Interviewer: The target is a conserved domain protein from Clostridium: MKSVIKILNMNSQKDSKKIQNILIHSTGVIASQTSLIKKEVTVVYDDLSIKIEKIIELIEDLGYLVI

The starting nanobody, numbered sequentially along its chain, is: QVQLVESGGGLVQAGDSLRLSCAASGRTFSKYSMGWFRQALGKEREFVAVISSNGGVTYYTDSVKGRFTISRDNAKNTVYLQMNSLKPEDTAVYYCARLNPLLSGEGLSEEKFDYWGQGTQVTVSS

Predicted complex (target, then binder):
């Protein structure tokens, strides 16, 4: 599965690194890439291991607003 | 199934303050970002403010920045909108709504919100 997640307050490289770090340590997440210009993270994941709702929850628990 | 009920609206004079409340039912309130919209007579419903699920991030439409504050109390399943320095232009029905990031829509458009309250009227006289 591949999903694009919009993150309103991903404003700096520090934000990008925090988000990628939580995702890389999550079982079922295969890859992620951020765009600061688009304020997006693109996530490739195994949807038998993790659901998109959980991925969003992980990002929001770091203090980000997913829209 | 979620129900949202707004309260605290009324008639005030320009320069006054009001605090709106939005009571949510259901067990998952703390998992969702929440927003306020408003609709003036004869106009489209417009975004006012949004707050993240844990309350740590807020965002406002430009016309209310510095005057309005959105907050939430997850223990009470309640979202608030503190409205200071009210202007006649703030006259509208105010709606509380729940953000669902999985819905299709651009930005903070109303299509991104899956549950809506019935609204509370705010009228600001000059």
């Amino acid at each position: 599965m591949k999903s694009v997640i919009k993150i309103l307050n991903m404003n700096s490289q520090k934000d990008s690194k925090k988000i990628q770090n939580i995702l890389i340590h999550s079982t079922g997440v295969i890859a992620s890439q951020t765009s600061l210009i688009k304020k997006e993270v693109t996530v490739v994941y195994d949807d038998l291991s993790i659901k998109i709702e959980k991925i969003i929850e992980l990002i929001e628990d770091l203090g980000y607003l997913v829209i | 199934q979620v129900q949202l009920v707004e309260s605290g609206g009324g008639l005030v004079q320009a320069g006054d303050s009001l605090r709106l409340s939005c009571a949510a039912s259901g067990r998952t309130f703390s998992k969702y970002s929440m927003g306020w919209f408003r609709q003036a007579l004869g106009k489209e419903r417009e975004f006012v403010a949004v707050i993240s699920s844990n309350g740590g991030v807020t965002y406002y439409t430009d016309s209310v920045k510095g005057r309005f504050t959105i907050s939430r109390d997850n223990a009470k399943n309640t979202v608030y909108l503190q409205m200071n320095s009210l202007k006649p232009e703030d006259t509208a029905v105010y709606y509380c709504a729940r953000l669902n990031p999985l819905l299709s829509g651009e930005g903070l458009s109303e299509e991104k919100f899956d549950y809506w309250g019935q609204g509370t009227q705010v009228t600001v006289s000059s």

Designer: Every structure and binding effect here is a computed prediction, not a laboratory measurement.

Interviewer: The first mutant changes the binder's CDR2, Val50 to Phe and Ser52 to Asn. Both old residues graze the target's Leu65. What happens?

Designer: Predicted affinity is much lower, and no reliable binding pose emerges. Both replacements are larger, so crowding near Leu65 is plausible, though either could be responsible.

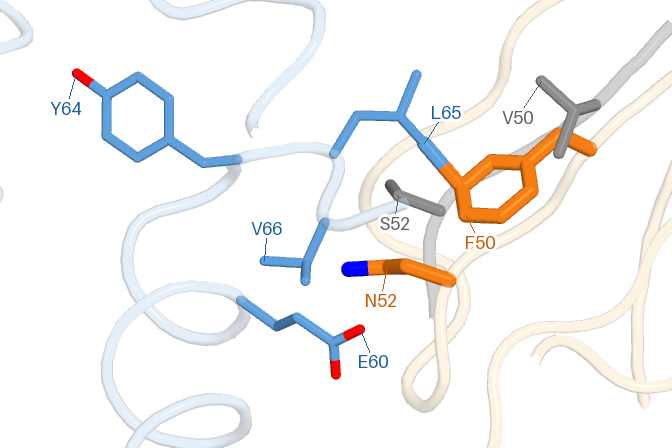
Val50 to Phe and Ser52 to Asn near the target's Leu65, with old side chains gray, new ones orange and target residues blue. Dashes in these pictures mark polar contacts in a single prediction; the text counts only contacts that most of the models share.

Interviewer: In CDR3, Pro101 rests on the target's Ile56, Val66 and Ile67, and Leu102 on its Ile52, Glu53 and Ile56. What about Pro101 to Tyr with Leu102 to His?

Designer: That lowers predicted affinity. Tyr101 keeps proline's partners, but His102 makes no lasting contact. Elsewhere, the binder's Asn54 gains a hydrogen bond to the target's Asp61, and Leu108 reaches the target's Leu8. These probably cannot replace leucine's hydrophobic packing on the helix.

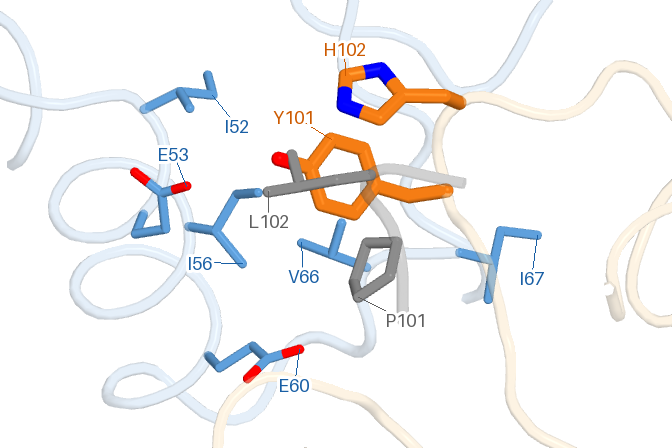
Pro101 to Tyr and Leu102 to His beside the target's Ile52, Ile56, Val66 and Ile67.

Interviewer: And Ser53 to Tyr with Val57 to Thr? In CDR2, the serine brushes the target's Glu60, while the valine lies against its Asn9 and Leu65.

Designer: Predicted affinity is lower. Tyr53 meets Glu60 and hydrogen-bonds to Asp61. Thr57 keeps Leu65 and bonds to the target's Gly63 backbone, but loses Asn9. Burying polar groups means shedding water, which the new bonds may not repay.

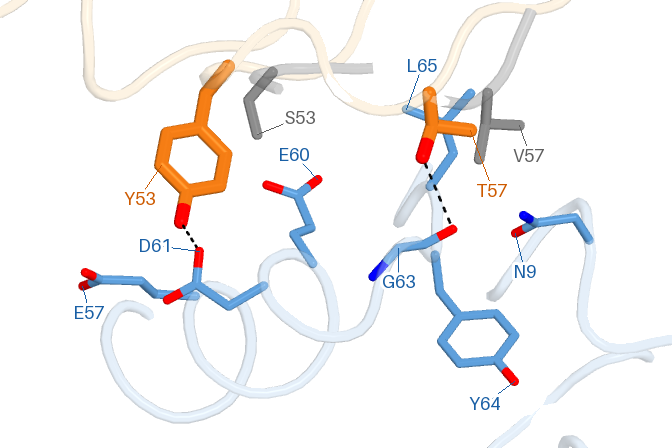
Ser53 to Tyr and Val57 to Thr near the target's Asn9, Glu60, Asp61, Gly63 and Leu65.

Interviewer: Suppose Val57 to Thr comes with Asn54 to Ile, where the asparagine only skims the target's Glu60 and Gly63?

Designer: Predicted affinity is about the same, so the starting sequence remains the working design. Ile54 stays peripheral. Thr57 retains both of valine's partners and hydrogen-bonds to Asn9 and the Gly63 backbone. Threonine seems tolerable, which casts suspicion on the previous mutant's Tyr53.

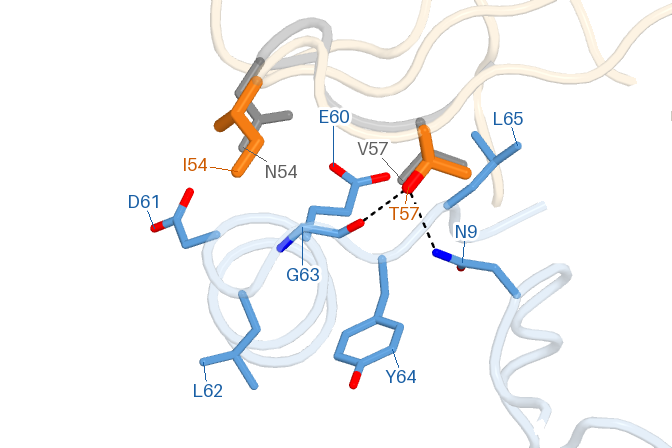
Asn54 to Ile and Val57 to Thr near the target's Asn9, Glu60, Gly63 and Leu65.

Interviewer: Leu99, in CDR3, sits against the target's Ile67. How does Leu99 to Met fare alongside Ser53 to Gly, by Glu60?

Designer: Predicted affinity falls sharply, with no trustworthy pose. Glycine may loosen CDR2, or flexible methionine may fit less snugly than leucine.

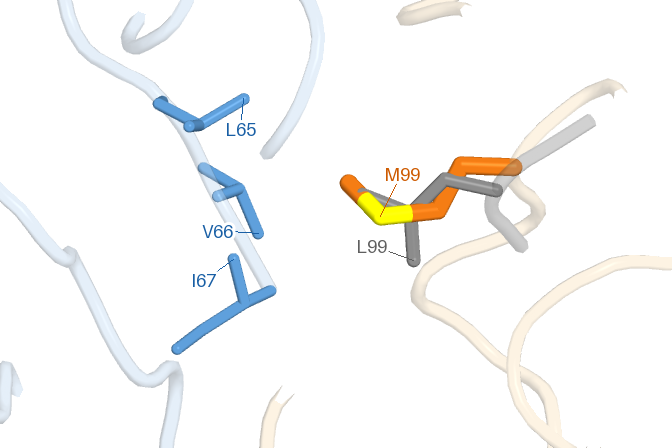
Leu99 to Met beside the target's Leu65, Val66 and Ile67.

Interviewer: What about Pro101 to Lys, on that hydrophobic patch, with Gly107 to Met? The CDR3 glycine has only slight contact with the target's Ile67.

Designer: The complex becomes uncertain and predicted affinity is far lower. A charge may suit the patch poorly, and replacing proline and glycine together could reshape the loop.

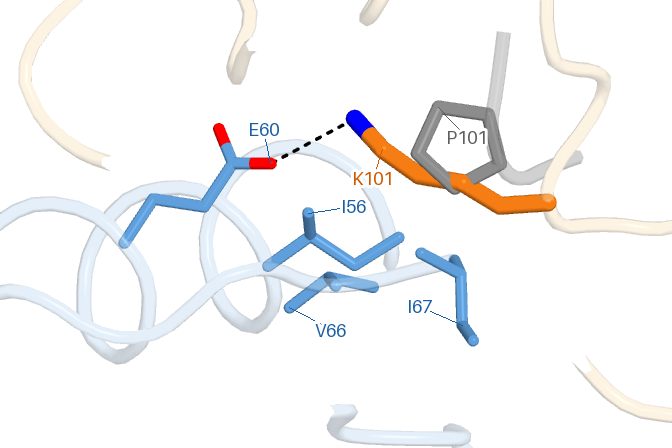
Pro101 to Lys near the target's Ile56, Glu60, Val66 and Ile67.

Interviewer: Then take Gly107 to Tyr with Ser33 to Thr, a CDR1 position at the fringe of the target's Glu60 and Leu65.

Designer: Again predicted affinity is much lower, without a dependable pose. Both Gly107 replacements are bulky, so space may be tight there, although neither comes alone.

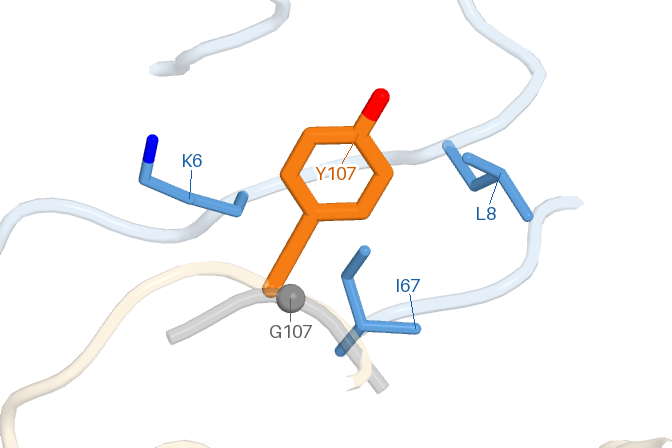
Gly107 to Tyr near the target's Lys6, Leu8 and Ile67.

Interviewer: How about Ser53 to Lys with Ser104 to Pro? Ser53 brushes Glu60, and Ser104, in CDR3, has no stable target contact.

Designer: Predicted affinity is higher, and both edits enter the working design. Lys53 lies against the target's Glu60 and forms salt bridges with Glu60 and Asp61. A long, positive side chain suits that acidic pair. Pro104 makes no lasting contact but could stiffen the loop, so the credit cannot be divided.

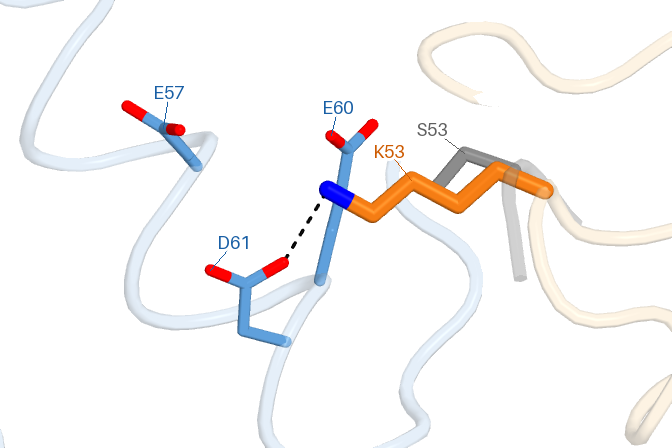
Ser53 to Lys beside the target's Glu57, Glu60 and Asp61.

Interviewer: On that background, what of Ser52 to Met and Leu99 to Ile? The old residues graze Leu65 and rest on Ile67, respectively.

Designer: They give far lower predicted affinity and no credible pose. Methionine may overfill serine's space, while isoleucine branches closer to the backbone than leucine and may fit differently.

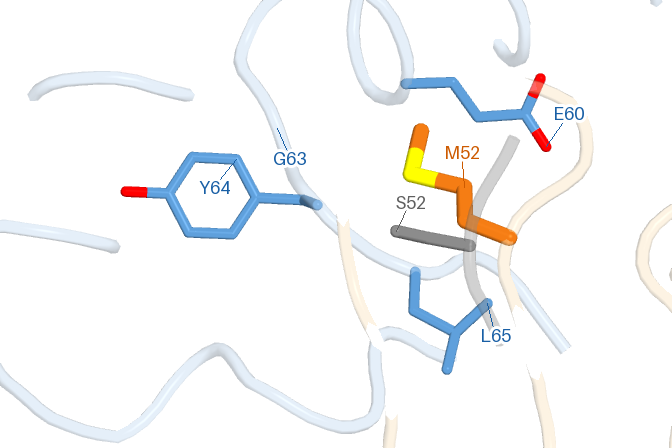
Ser52 to Met near the target's Glu60, Gly63, Tyr64 and Leu65.

Interviewer: Tyr59, in CDR2, leans on the target's Leu8. What does Tyr59 to Phe do together with Leu99 to Phe, next to Ile67?

Designer: Predicted affinity drops steeply. Both phenylalanines keep those partners, but the binder's Pro101 loses Ile56 and Ile67. The larger ring at 99 may push CDR3 out of place.

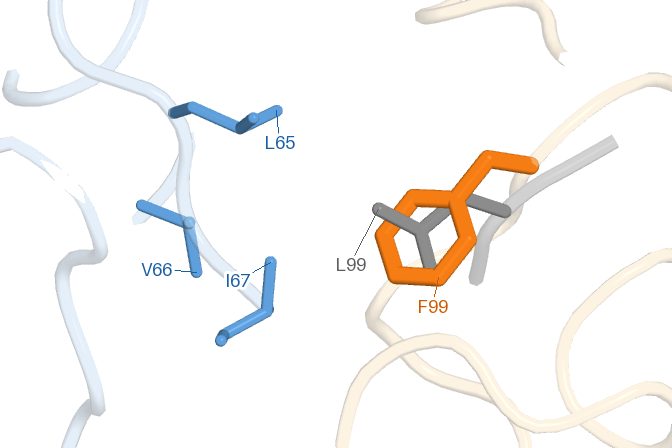
Leu99 to Phe beside the target's Leu65, Val66 and Ile67.

Interviewer: And Ser52 to Asp with Val57 to Leu? Both old residues border Leu65, and the valine also touches Asn9.

Designer: Predicted affinity is lower. Asp52 still only grazes Leu65. Leu57 keeps Leu65 but trades Asn9 for the target's Tyr64, and Pro101 loses Ile56. Leucine's length may shift the fit, and aspartate brings negative charge toward an acidic surface.

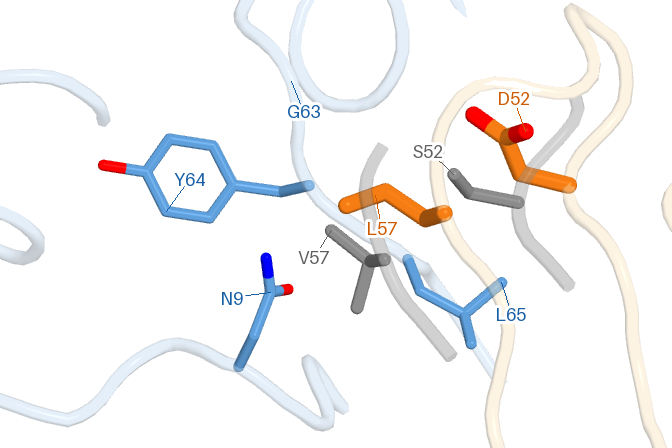
Ser52 to Asp and Val57 to Leu near the target's Asn9, Tyr64 and Leu65.

Interviewer: What follows from Tyr59 to His, at the Leu8 contact, plus Glu111 to Gly, a CDR3 residue with no persistent target partner?

Designer: This mutant has higher predicted affinity and becomes the working design. His59 still rests on the target's Leu8, and Gly111 remains out of steady contact, so the contacts don't explain the gain. Removing a negative charge might help against this acidic target.

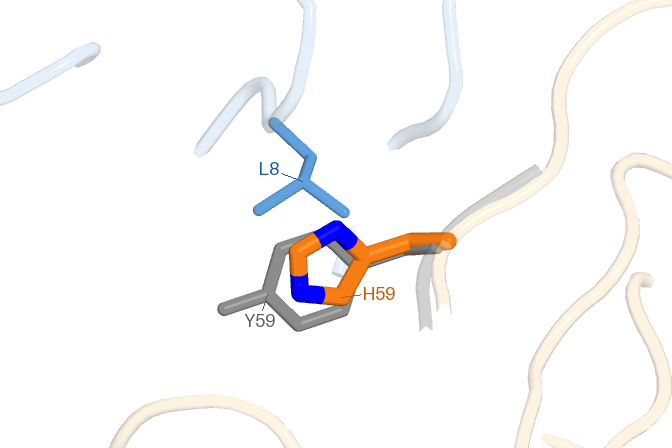
Tyr59 to His beside the target's Leu8.

Interviewer: Ser52 now sits firmly against Leu65, and Val57 still touches Asn9 and Leu65. Do Ser52 to Asp and Val57 to Leu behave differently here?

Designer: Predicted affinity is lower here too. Asp52 has only marginal contact with Leu65, while Leu57 leaves Asn9 and lies across the target's Gly63, Tyr64 and Leu65. The repeat suggests this corner prefers compact, uncharged residues.

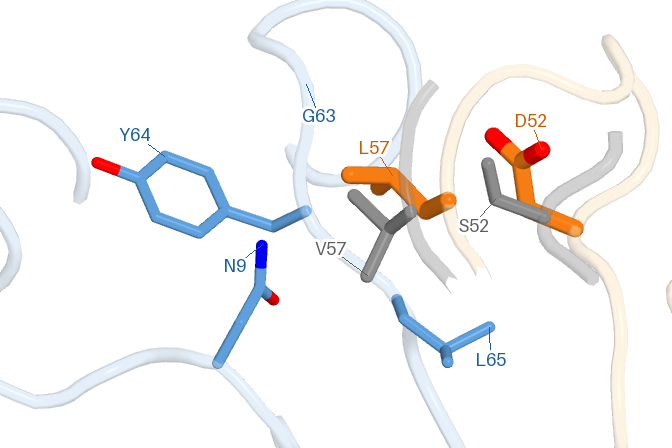
Ser52 to Asp and Val57 to Leu near the target's Asn9, Gly63, Tyr64 and Leu65.

Interviewer: What about Pro101 to Arg with Leu108 to Pro? Pro101 covers Ile56, Val66 and Ile67, and Leu108, also in CDR3, presses on Ile67.

Designer: The result is much lower predicted affinity. Arg101 gains a salt bridge with the target's Glu60 but gives up Ile67. Pro108 keeps Ile67, while the binder's Leu102 loses Ile56. Moving a proline probably distorts the loop more than a salt bridge can offset.

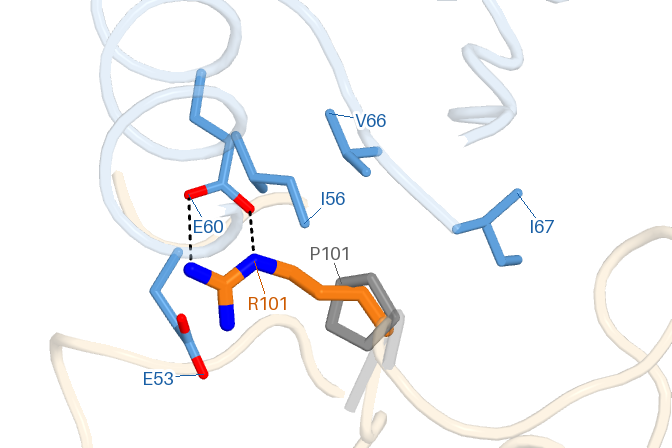
Pro101 to Arg near the target's Ile56, Glu60, Val66 and Ile67.

Interviewer: Consider Val50 to Met, just within reach of Leu65, and Leu102 to Tyr, on the target's Ile52, Glu53 and Ile56.

Designer: Predicted affinity is far lower. Met50 now lies against Leu65 and Ile67, and Tyr102 keeps leucine's partners, but Pro101 loses Val66. The added bulk may prop the surfaces apart.

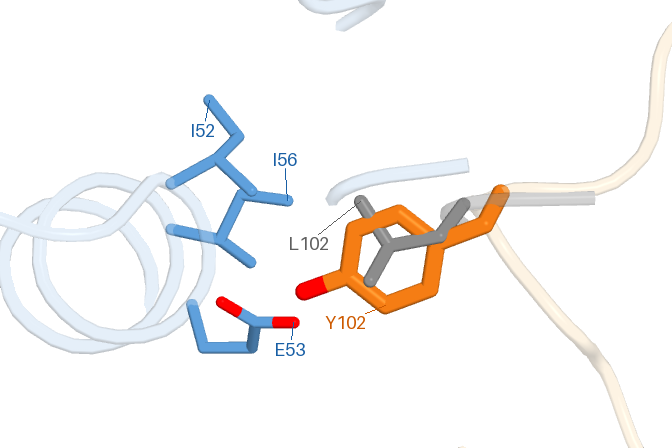
Leu102 to Tyr beside the target's Ile52, Glu53 and Ile56.

Interviewer: Leu99 and Leu108 share the target's Ile67. What happens with Leu99 to Trp and Leu108 to Met?

Designer: No convincing pose remains, and predicted affinity is much lower. Every mutant replacing Leu99 fares this way, which suggests its exact shape matters, though each carries another edit.

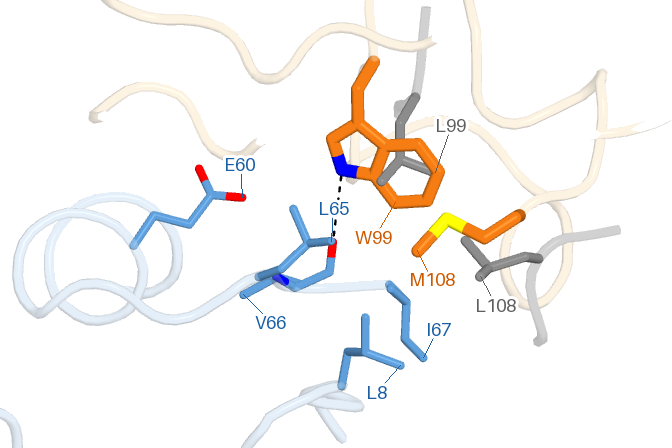
Leu99 to Trp and Leu108 to Met near the target's Leu8, Leu65 and Ile67.

Interviewer: And Lys53 to His with Lys112 to Ile? Lys53 pairs with Glu60 and Asp61, while Lys112, in CDR3, skims Ile67.

Designer: Predicted affinity is sharply lower. His53 touches Glu60, but both salt bridges vanish, and Val57 loses Asn9. Ile112 settles on Ile67, Val50 on Leu65 and Leu108 on Leu8. That extra packing apparently cannot make up for removing two positive charges, as histidine is mostly neutral.

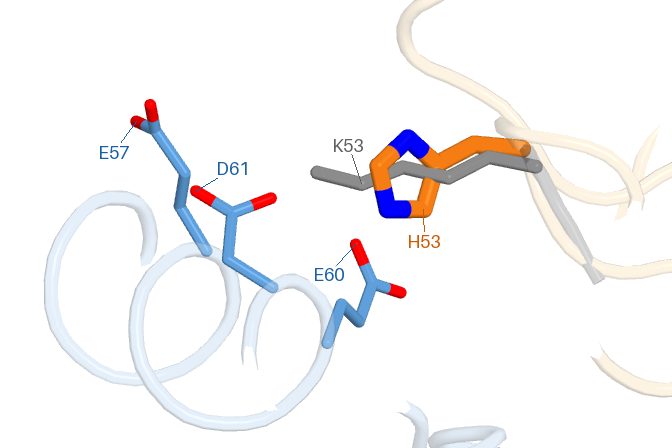
Lys53 to His beside the target's Glu57, Glu60 and Asp61.

Interviewer: Which design is best overall?

Designer: The one carrying Ser53 to Lys, Tyr59 to His, Ser104 to Pro and Glu111 to Gly. Its interface is modelled with confidence, and its predicted affinity is much higher than the starting nanobody's.

Its sequence is: QVQLVESGGGLVQAGDSLRLSCAASGRTFSKYSMGWFRQALGKEREFVAVISKNGGVTHYTDSVKGRFTISRDNAKNTVYLQMNSLKPEDTAVYYCARLNPLLPGEGLSEGKFDYWGQGTQVTVSS

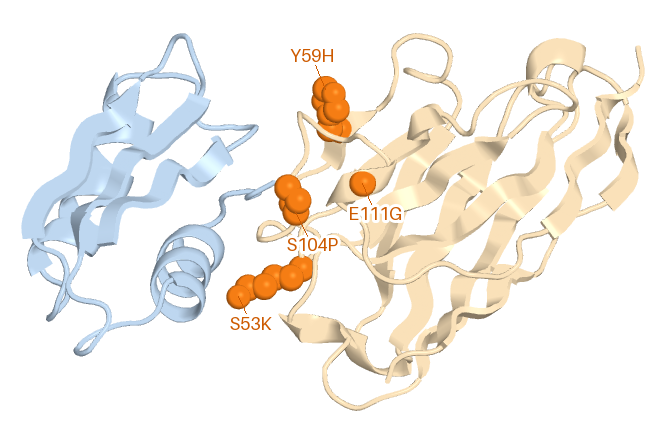
The whole final complex, with the target pale blue, the binder pale orange and side chains that differ from the start as orange spheres.

Interviewer: So what does this target want from a binder?

Designer: The predictions favor compact hydrophobic side chains in CDR3: Leu99 and Leu108 on the target's Ile67, Pro101 on its Ile56, Val66 and Ile67, and Leu102 on its Ile52, Glu53 and Ile56. In CDR2, they favor a long positive residue at 53 for the target's Glu60 and Asp61, a small serine at 52 against Leu65, valine or perhaps threonine at 57 by Asn9 and Leu65, and a ring such as histidine at 59 on Leu8.

They disfavor extra bulk at binder positions 50, 52, 102 and 107, replacing Leu99 or Pro101, and losing the charge at 53. Because the edits come in pairs, these individual preferences remain inferences. Across the mutants, new contacts bring no predicted gain when they cost the existing hydrophobic fit or salt bridges.